# Substitutions in a nanobody against UPF0235 protein EPN97_10845

Target, UPF0235 protein EPN97_10845 from Alphaproteobacteria: MPFKIHKQGVTVNVRLTPGARHDGIAGVVDAGDGKKALKISVRSPPEDGKANKELLALLAQEWGLPKSAFSLLSGDTNRQKVVLVAGDGQALFAQLAAWSASLD

Starting nanobody (VHH): QVQLVESGGGSVQAGGSLRLSCAASGVTVSEVDMGWFRQAPGKQREFVAAIDGEDGSTYYADSVKGRFTITRDNAKNTMYLQMDSLKPEDTAVYYCNALVPRTSGRLKSYWGQGTQVTVSS

This is the structural model for those sequences.
């Protein structure tokens, strides 16, 4: 799964495509070495953290969570990113696991 | 063709135990992420338990942690859910799930048809 329980909440593995024609979540993909990631496209360009800001806003809106819960743990300049969702890790994992299982 | 078949559901009194099985074909249970979900009438499907295909790490919903145990038997290509200390709130149709790689590099969820678990007080 692209999610793991973290002491501060849940981590999310993301494969980001910046500068896309359309924003959206394309599903779960193989990110190499057996790891899974959410494949996500954003319209914003990668420069000056614009794509990263749009990524966090898109996830906050998709999951109905406050933007302040979202931060980037790694991959600031890399397509392969790790996002932290702050909160109750067990509850968040269950929410996101159920949400991702509904993706086509 | 990936196929998942649940079995082991039934009716039990509160405090009882059941063991669900998910027999897989067309996929190797030790190579993919697998899990159990449940859906009660009039509710959305909810996460119950999962096992990571890469490292075997297990995850549980808070409502079942300490009562349910997810395992797999690679020789039988089967995943299990041992359910102990069952409560009426555990009444649902239980579905097994596998997240399976496709040729496009994307993964797809596959589902069994479900098995009914009924817990009476």

The site combines a helix, a strand edge and the target's N-terminus. Binder framework residues Phe37, Phe47 and Trp111 cover the helical face formed by target Phe93, Ala94, Ala97, Ala98 and Ala101. CDR3 pairs with the target strand at Val28 to Asp30, and CDR1 reaches target Met1.

Numbering is sequential along each chain and follows no antibody scheme. All structures and binding outcomes are computed, and none is measured in the lab. Each round modifies the running best, initially the starting nanobody, and all substitutions are in the binder.

## Round 1: Ser109Ala

The call for Ser109Ala is that predicted binding is sharply down. Ser109 in CDR3 only grazes target Ala101, yet the alanine variant cannot be placed reliably on the target. The hydroxyl may matter, though so light a contact does not explain the loss. Serine stays.

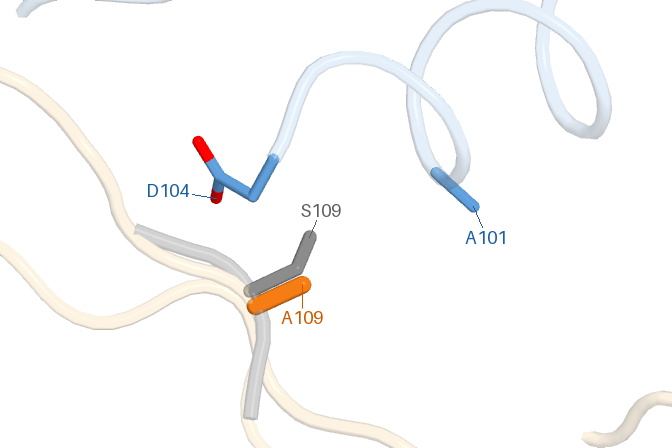
Ser109Ala near target Ala101 and Asp104, with the old side chain gray, the new one orange and target residues blue. These views use one predicted model apiece and draw its polar contacts as dashes; the discussion ignores those that don't recur across predictions.

## Round 2: Gly105Tyr

After Gly105Tyr, the nanobody is expected to bind far more loosely. Gly105 in CDR3 hydrogen-bonds to target Asp30, backbone to backbone, while the variant has no dependable binding mode. A bulky ring may be hard to fit beside this strand pairing, and the substitution is dropped.

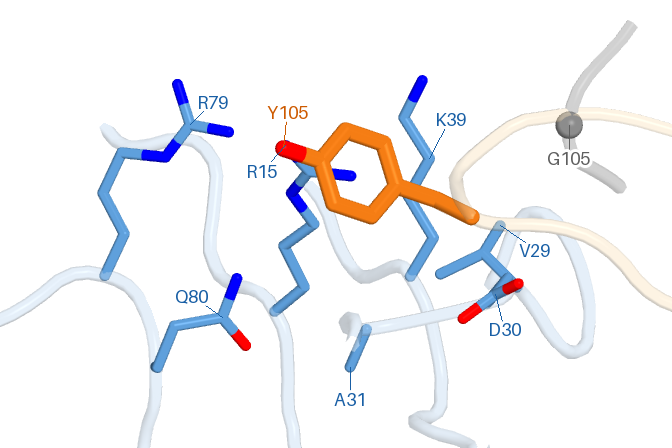
Gly105Tyr overlaid on the earlier pose, near target Val29, Asp30 and Ala31.

## Round 3: Val32Asn and Leu107Tyr

Val32Asn with Leu107Tyr is a large predicted loss for binding. Val32 in CDR1 has no lasting target contact. Leu107 in CDR3 pairs with the backbone of target Val28 and lies against Val28, Val29, Asp30 and Lys36. The variant's placement is uncertain, so neither change can be singled out, and neither is kept.

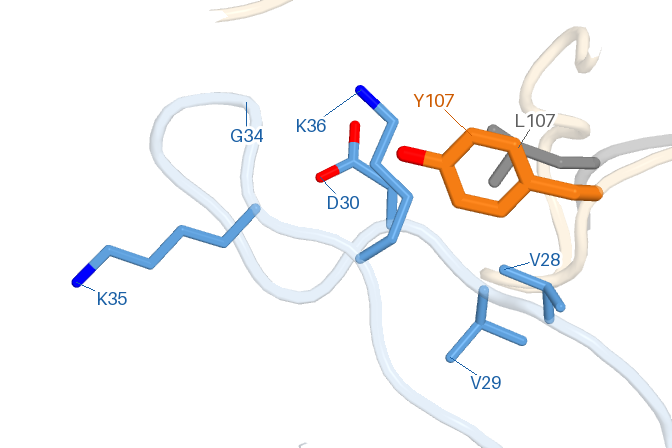
Leu107Tyr on the earlier pose, beside target Val28, Val29, Asp30 and Lys36.

## Round 4: Asp33Gln

In a word, the prediction for Asp33Gln is worse, and by a wide margin. Binder Asp33 in CDR1 rests on target Met1 and hydrogen-bonds to its backbone. With glutamine, no convincing complex forms, perhaps because the longer, neutral side chain fits the N-terminus poorly. Aspartate remains.

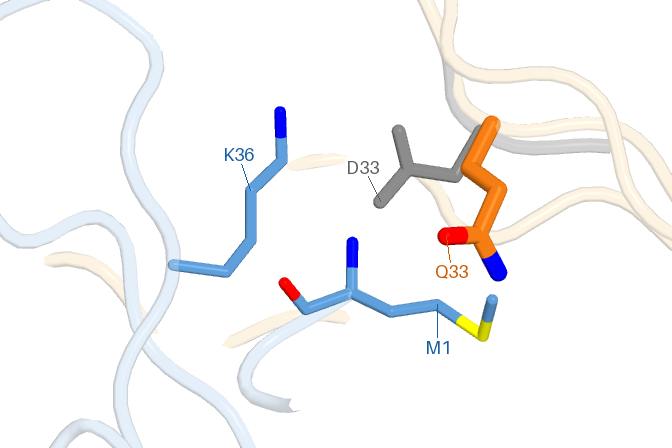
Asp33Gln on the earlier pose, with target Met1 and Lys36.

## Round 5: Tyr59Phe

The Tyr59Phe variant shows greatly reduced predicted binding. Tyr59 in CDR2 sits against target Ile5 and Phe93. Phenylalanine keeps the ring, but the nanobody's position becomes uncertain. This suggests a role for the hydroxyl that the contacts do not reveal. Tyrosine is retained.

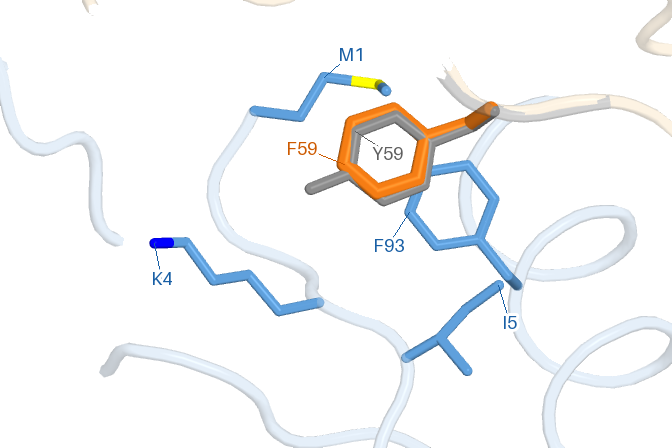
Tyr59Phe on the earlier pose, beside target Ile5 and Phe93.

## Round 6: Gly105Thr

For Gly105Thr, computed binding is steeply down. Glycine pairs with the backbone of target Asp30, whereas the threonine variant finds no reliable fit and is discarded. Even a modest, branched side chain may crowd the strand or restrict the loop's shape.

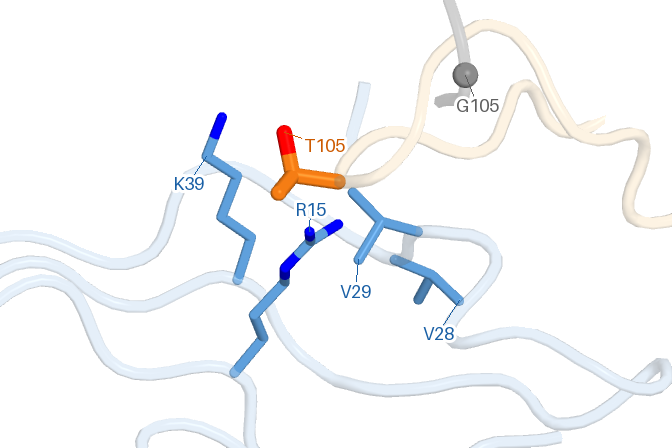
Gly105Thr on the earlier pose, near target Arg15, Val28, Val29 and Lys39.

## Round 7: Gly105Asp and Arg106Leu

After Gly105Asp and Arg106Leu, the nanobody is predicted to bind much more weakly. Arg106 in CDR3 touches target Ala26 and hydrogen-bonds to its backbone, but lies near the like charge of target Lys39. Leucine would remove both that repulsion and the side chain's hydrogen-bond donors, while Asp105 would bring an acid near target Asp30. No trustworthy complex emerges to test these ideas, and the pair is dropped.

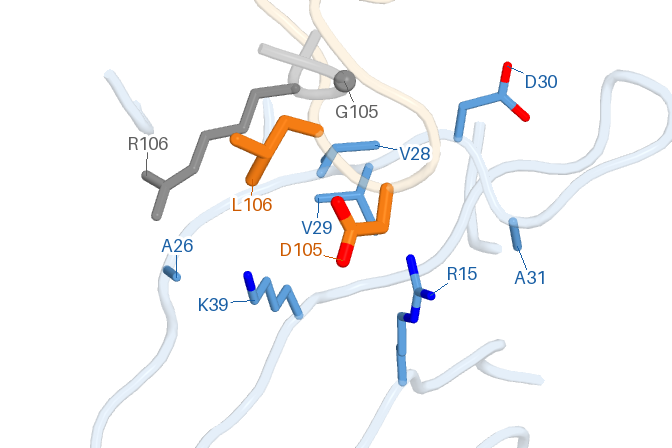
Gly105Asp and Arg106Leu on the earlier pose, near target Ala26, Asp30 and Lys39.

## Round 8: Glu54Tyr and Leu107Ile

Glu54Tyr with Leu107Ile is a heavy loss for modelled binding. Glu54 in CDR2 just brushes target Asp33, Gly34 and Lys35, while Leu107 lies along the target strand. The variant has no well-defined position. Isoleucine's branching next to the backbone could disturb the strand contact, although the new ring may also contribute. Neither is carried forward.

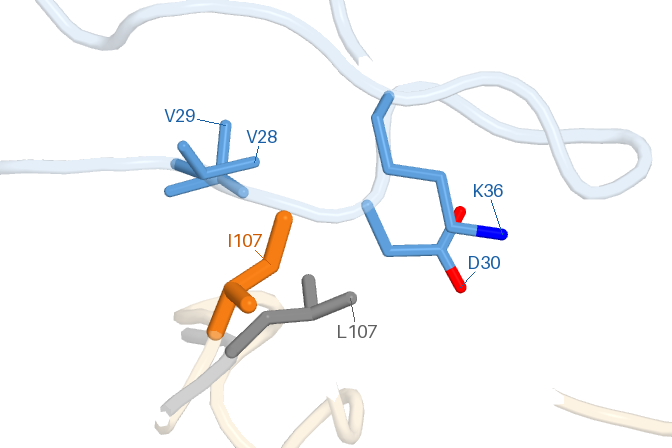
Leu107Ile on the earlier pose, with target Val28, Val29, Asp30 and Lys36.

## Round 9: Asp33Gly and Ser109Gly

In brief, the prediction for Asp33Gly with Ser109Gly is far worse. The glycines remove the side chains that meet target Met1 and skim target Ala101, leaving the complex ill-defined. Lost contact and added loop flexibility are both plausible causes. The running best is unchanged.

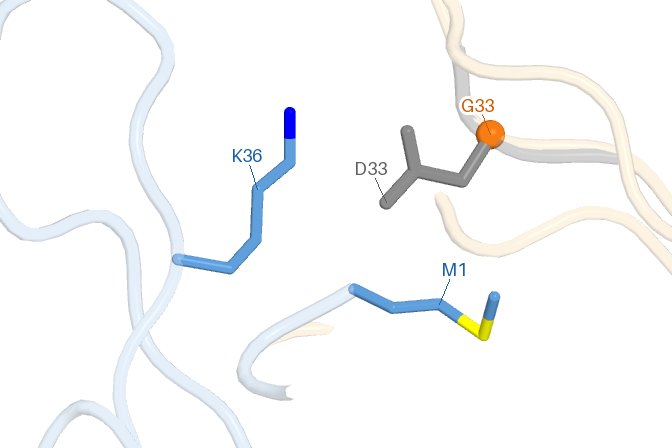
Asp33Gly on the earlier pose, near target Met1 and Lys36.

## Round 10: Asp33Tyr and Tyr59Phe

The variant with Asp33Tyr and Tyr59Phe shows much weaker predicted binding. It replaces the acid at target Met1 with a ring and removes the hydroxyl near target Ile5 and Phe93, and it docks unreliably. Tyr59Phe is already costly alone, so this says little about Tyr33. Both are set aside.

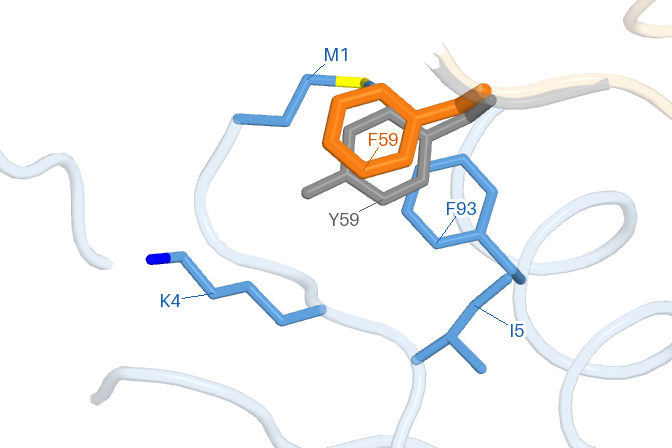
Tyr59Phe on the earlier pose, with target Met1, Lys4, Ile5 and Phe93.

## Round 11: Glu31Thr and Leu107Tyr

The call for Glu31Thr with Leu107Tyr is that predicted binding is up. Position 31 in CDR1 has no persistent target contact before or after. Tyr107 keeps leucine's backbone bond to target Val28 and its packing partners, and binder Asp33 gains a salt bridge to target Lys36.

Tyrosine can evidently fit here, which casts suspicion on Val32Asn in round 3, but the gain cannot be assigned to either substitution. Both enter the running best.

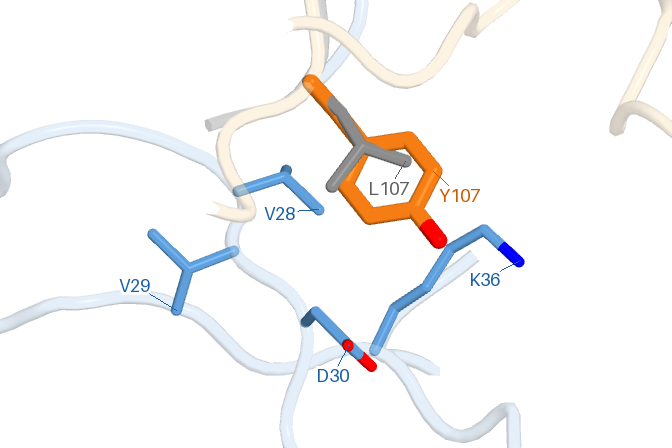
Leu107Tyr with target Val28, Val29, Asp30 and Lys36.

## Round 12: Gly53Ala and Tyr107Leu

After Gly53Ala and Tyr107Leu, the nanobody is expected to bind about as before. Neither glycine nor alanine at CDR2 position 53 steadily touches the target. Leu107 retains the strand contacts, but the salt bridge from binder Asp33 to target Lys36 disappears. Tyrosine may support that bridge, whose loss is either cheap or offset by alanine. The running best keeps Gly53 and Tyr107.

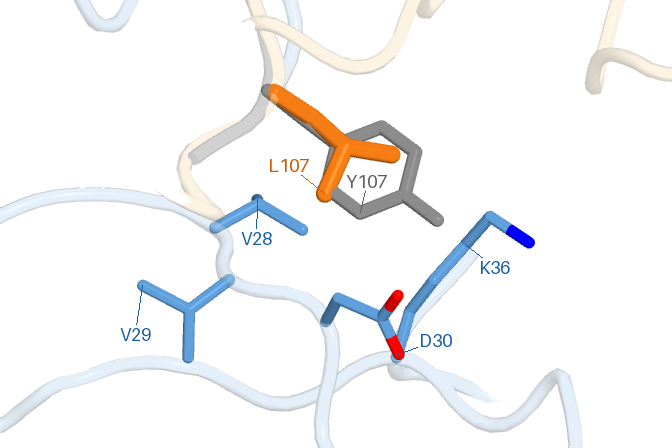
Tyr107Leu with target Val28, Val29, Asp30 and Lys36.

## Round 13: Asp33Glu

Asp33Glu is a major predicted loss for binding. Binder Asp33 now links the backbone of target Met1 with the charge of target Lys36. Glutamate is equally acidic but one methylene longer, and it yields no credible complex. Reach therefore appears to matter, with charge alone insufficient. Aspartate stays.

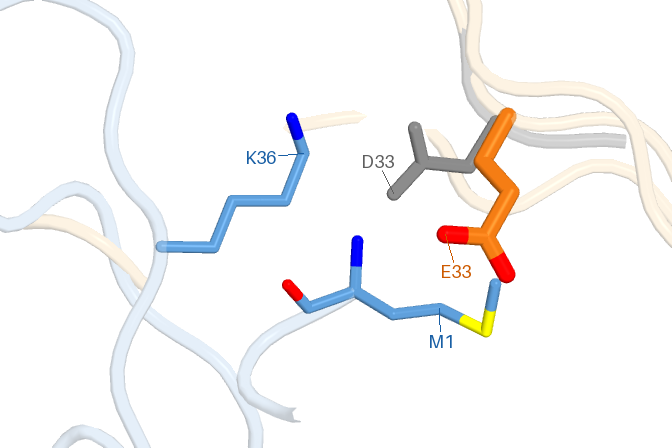
Asp33Glu on the earlier pose, beside target Met1 and Lys36.

## Round 14: Glu54Ser and Gly105Tyr

One word sums up the prediction for Glu54Ser with Gly105Tyr: worse. Glu54 rests against target Gly34, which the shorter serine hardly reaches. Tyr105 preserves the backbone bond to target Asp30, so that bond does not strictly require glycine. Reduced packing or loop strain could explain the decline, and neither change is kept.

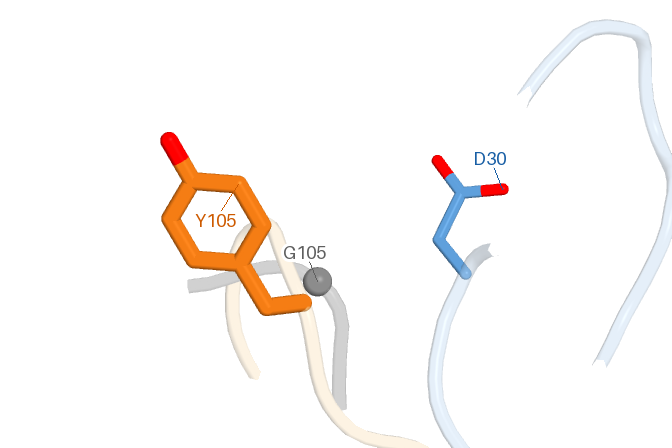
Gly105Tyr beside target Asp30.

## Round 15: Gly53Ser

The Gly53Ser variant shows improved predicted binding. Where glycine has no stable contact, serine hydrogen-bonds to target Lys36. Nearby, binder Asp52 gains packing on target Met1 and a hydrogen bond to its backbone, and binder Glu54 forms a salt bridge with target Lys4. The small hydroxyl suits lysine's amino group and may help settle CDR2 against the target. Ser53 joins the running best.

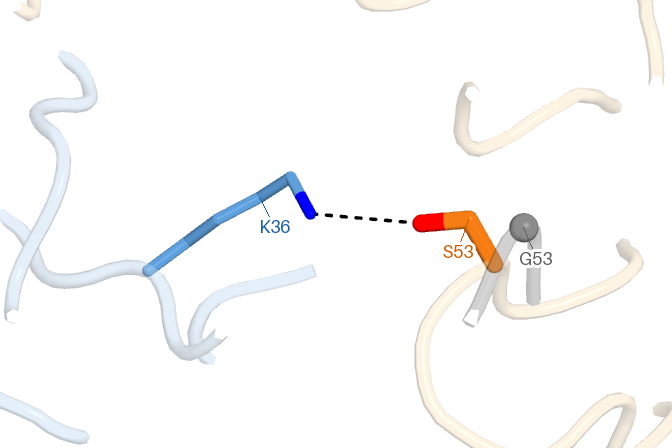
Gly53Ser beside target Lys36.

## Round 16: Tyr107Ile

For Tyr107Ile, modelled binding is far down. Isoleucine keeps the backbone bond to target Val28 and touches the same residues as tyrosine. However, binder Asp33 loses its packing and salt bridge with target Lys36, and binder Asp52 loses its hydrogen bond to target Met1. Side-chain shape at 107 thus seems to influence the neighbouring polar network. Tyrosine remains.

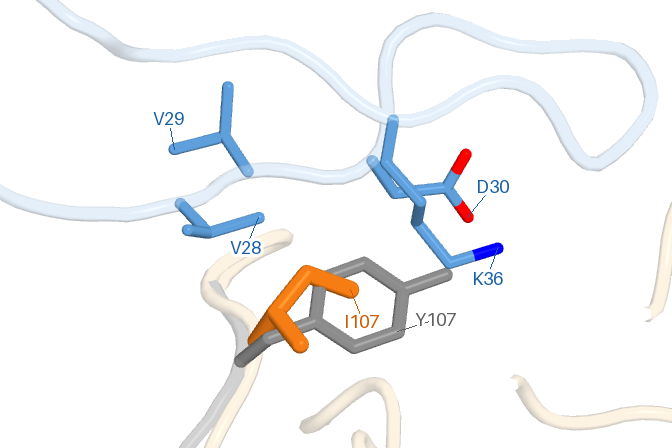
Tyr107Ile with target Val28, Val29, Asp30 and Lys36.

## Round 17: Ser57Ile and Ser109Asn

After Ser57Ile and Ser109Asn, the nanobody is predicted to bind more tightly. Position 57 in CDR2 has no consistent target contact with either side chain. Where Ser109 only skims target Ala101, Asn109 packs against it and hydrogen-bonds to the backbones of target Ser100 and Ala101. Its own backbone bonds to target Asp104, while binder Leu99 loses contact with target Val28.

An amide suits the exposed backbone at a helix end, making Asn109 the likelier contributor, though no variant isolates it. Both substitutions are carried forward.

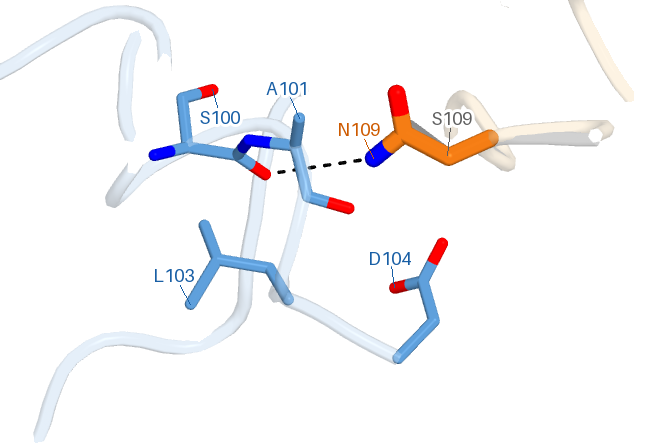
Ser109Asn with target Ser100, Ala101, Leu103 and Asp104.

## Final design: Glu31Thr, Gly53Ser, Ser57Ile, Leu107Tyr and Ser109Asn

The overall best design: QVQLVESGGGSVQAGGSLRLSCAASGVTVSTVDMGWFRQAPGKQREFVAAIDSEDGITYYADSVKGRFTITRDNAKNTMYLQMDSLKPEDTAVYYCNALVPRTSGRYKNYWGQGTQVTVSS

Its predicted binding is far better than the starting nanobody's, and its interface is modelled with confidence. In this complex, binder Asp55 supplies the salt bridge to target Lys4 in place of Glu54, and the bond from Ser53 to target Lys36 is no longer evident.

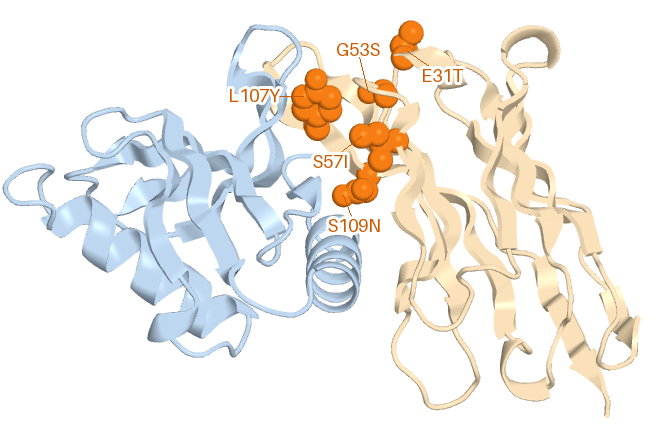
The final complex, with the target pale blue, the binder pale orange and side chains that differ from the start as orange spheres.

## What this target wants from a binder

The predictions favor designs with aromatic cover over the target's alanine-rich helix, here from binder Phe37, Phe47 and Trp111, although these positions are untested. They prefer tyrosine to phenylalanine at binder position 59, against target Met1, Ile5 and Phe93. At the helix end they favor a polar residue at binder position 109, with asparagine succeeding alongside Ile57.

Along the target strand, the favored CDR3 pairs through the backbones of Gly105 and residue 107, where tyrosine or leucine fits. Around target Met1, Lys4 and Lys36, the predictions favor short acidic or polar binder side chains: Asp33, Asp52, Ser53 and Asp55.

They argue against replacing binder Asp33, even with glutamate, enlarging Gly105, placing isoleucine at 107 or trimming 109 to alanine. Several of these changes look conservative, yet carry large predicted losses.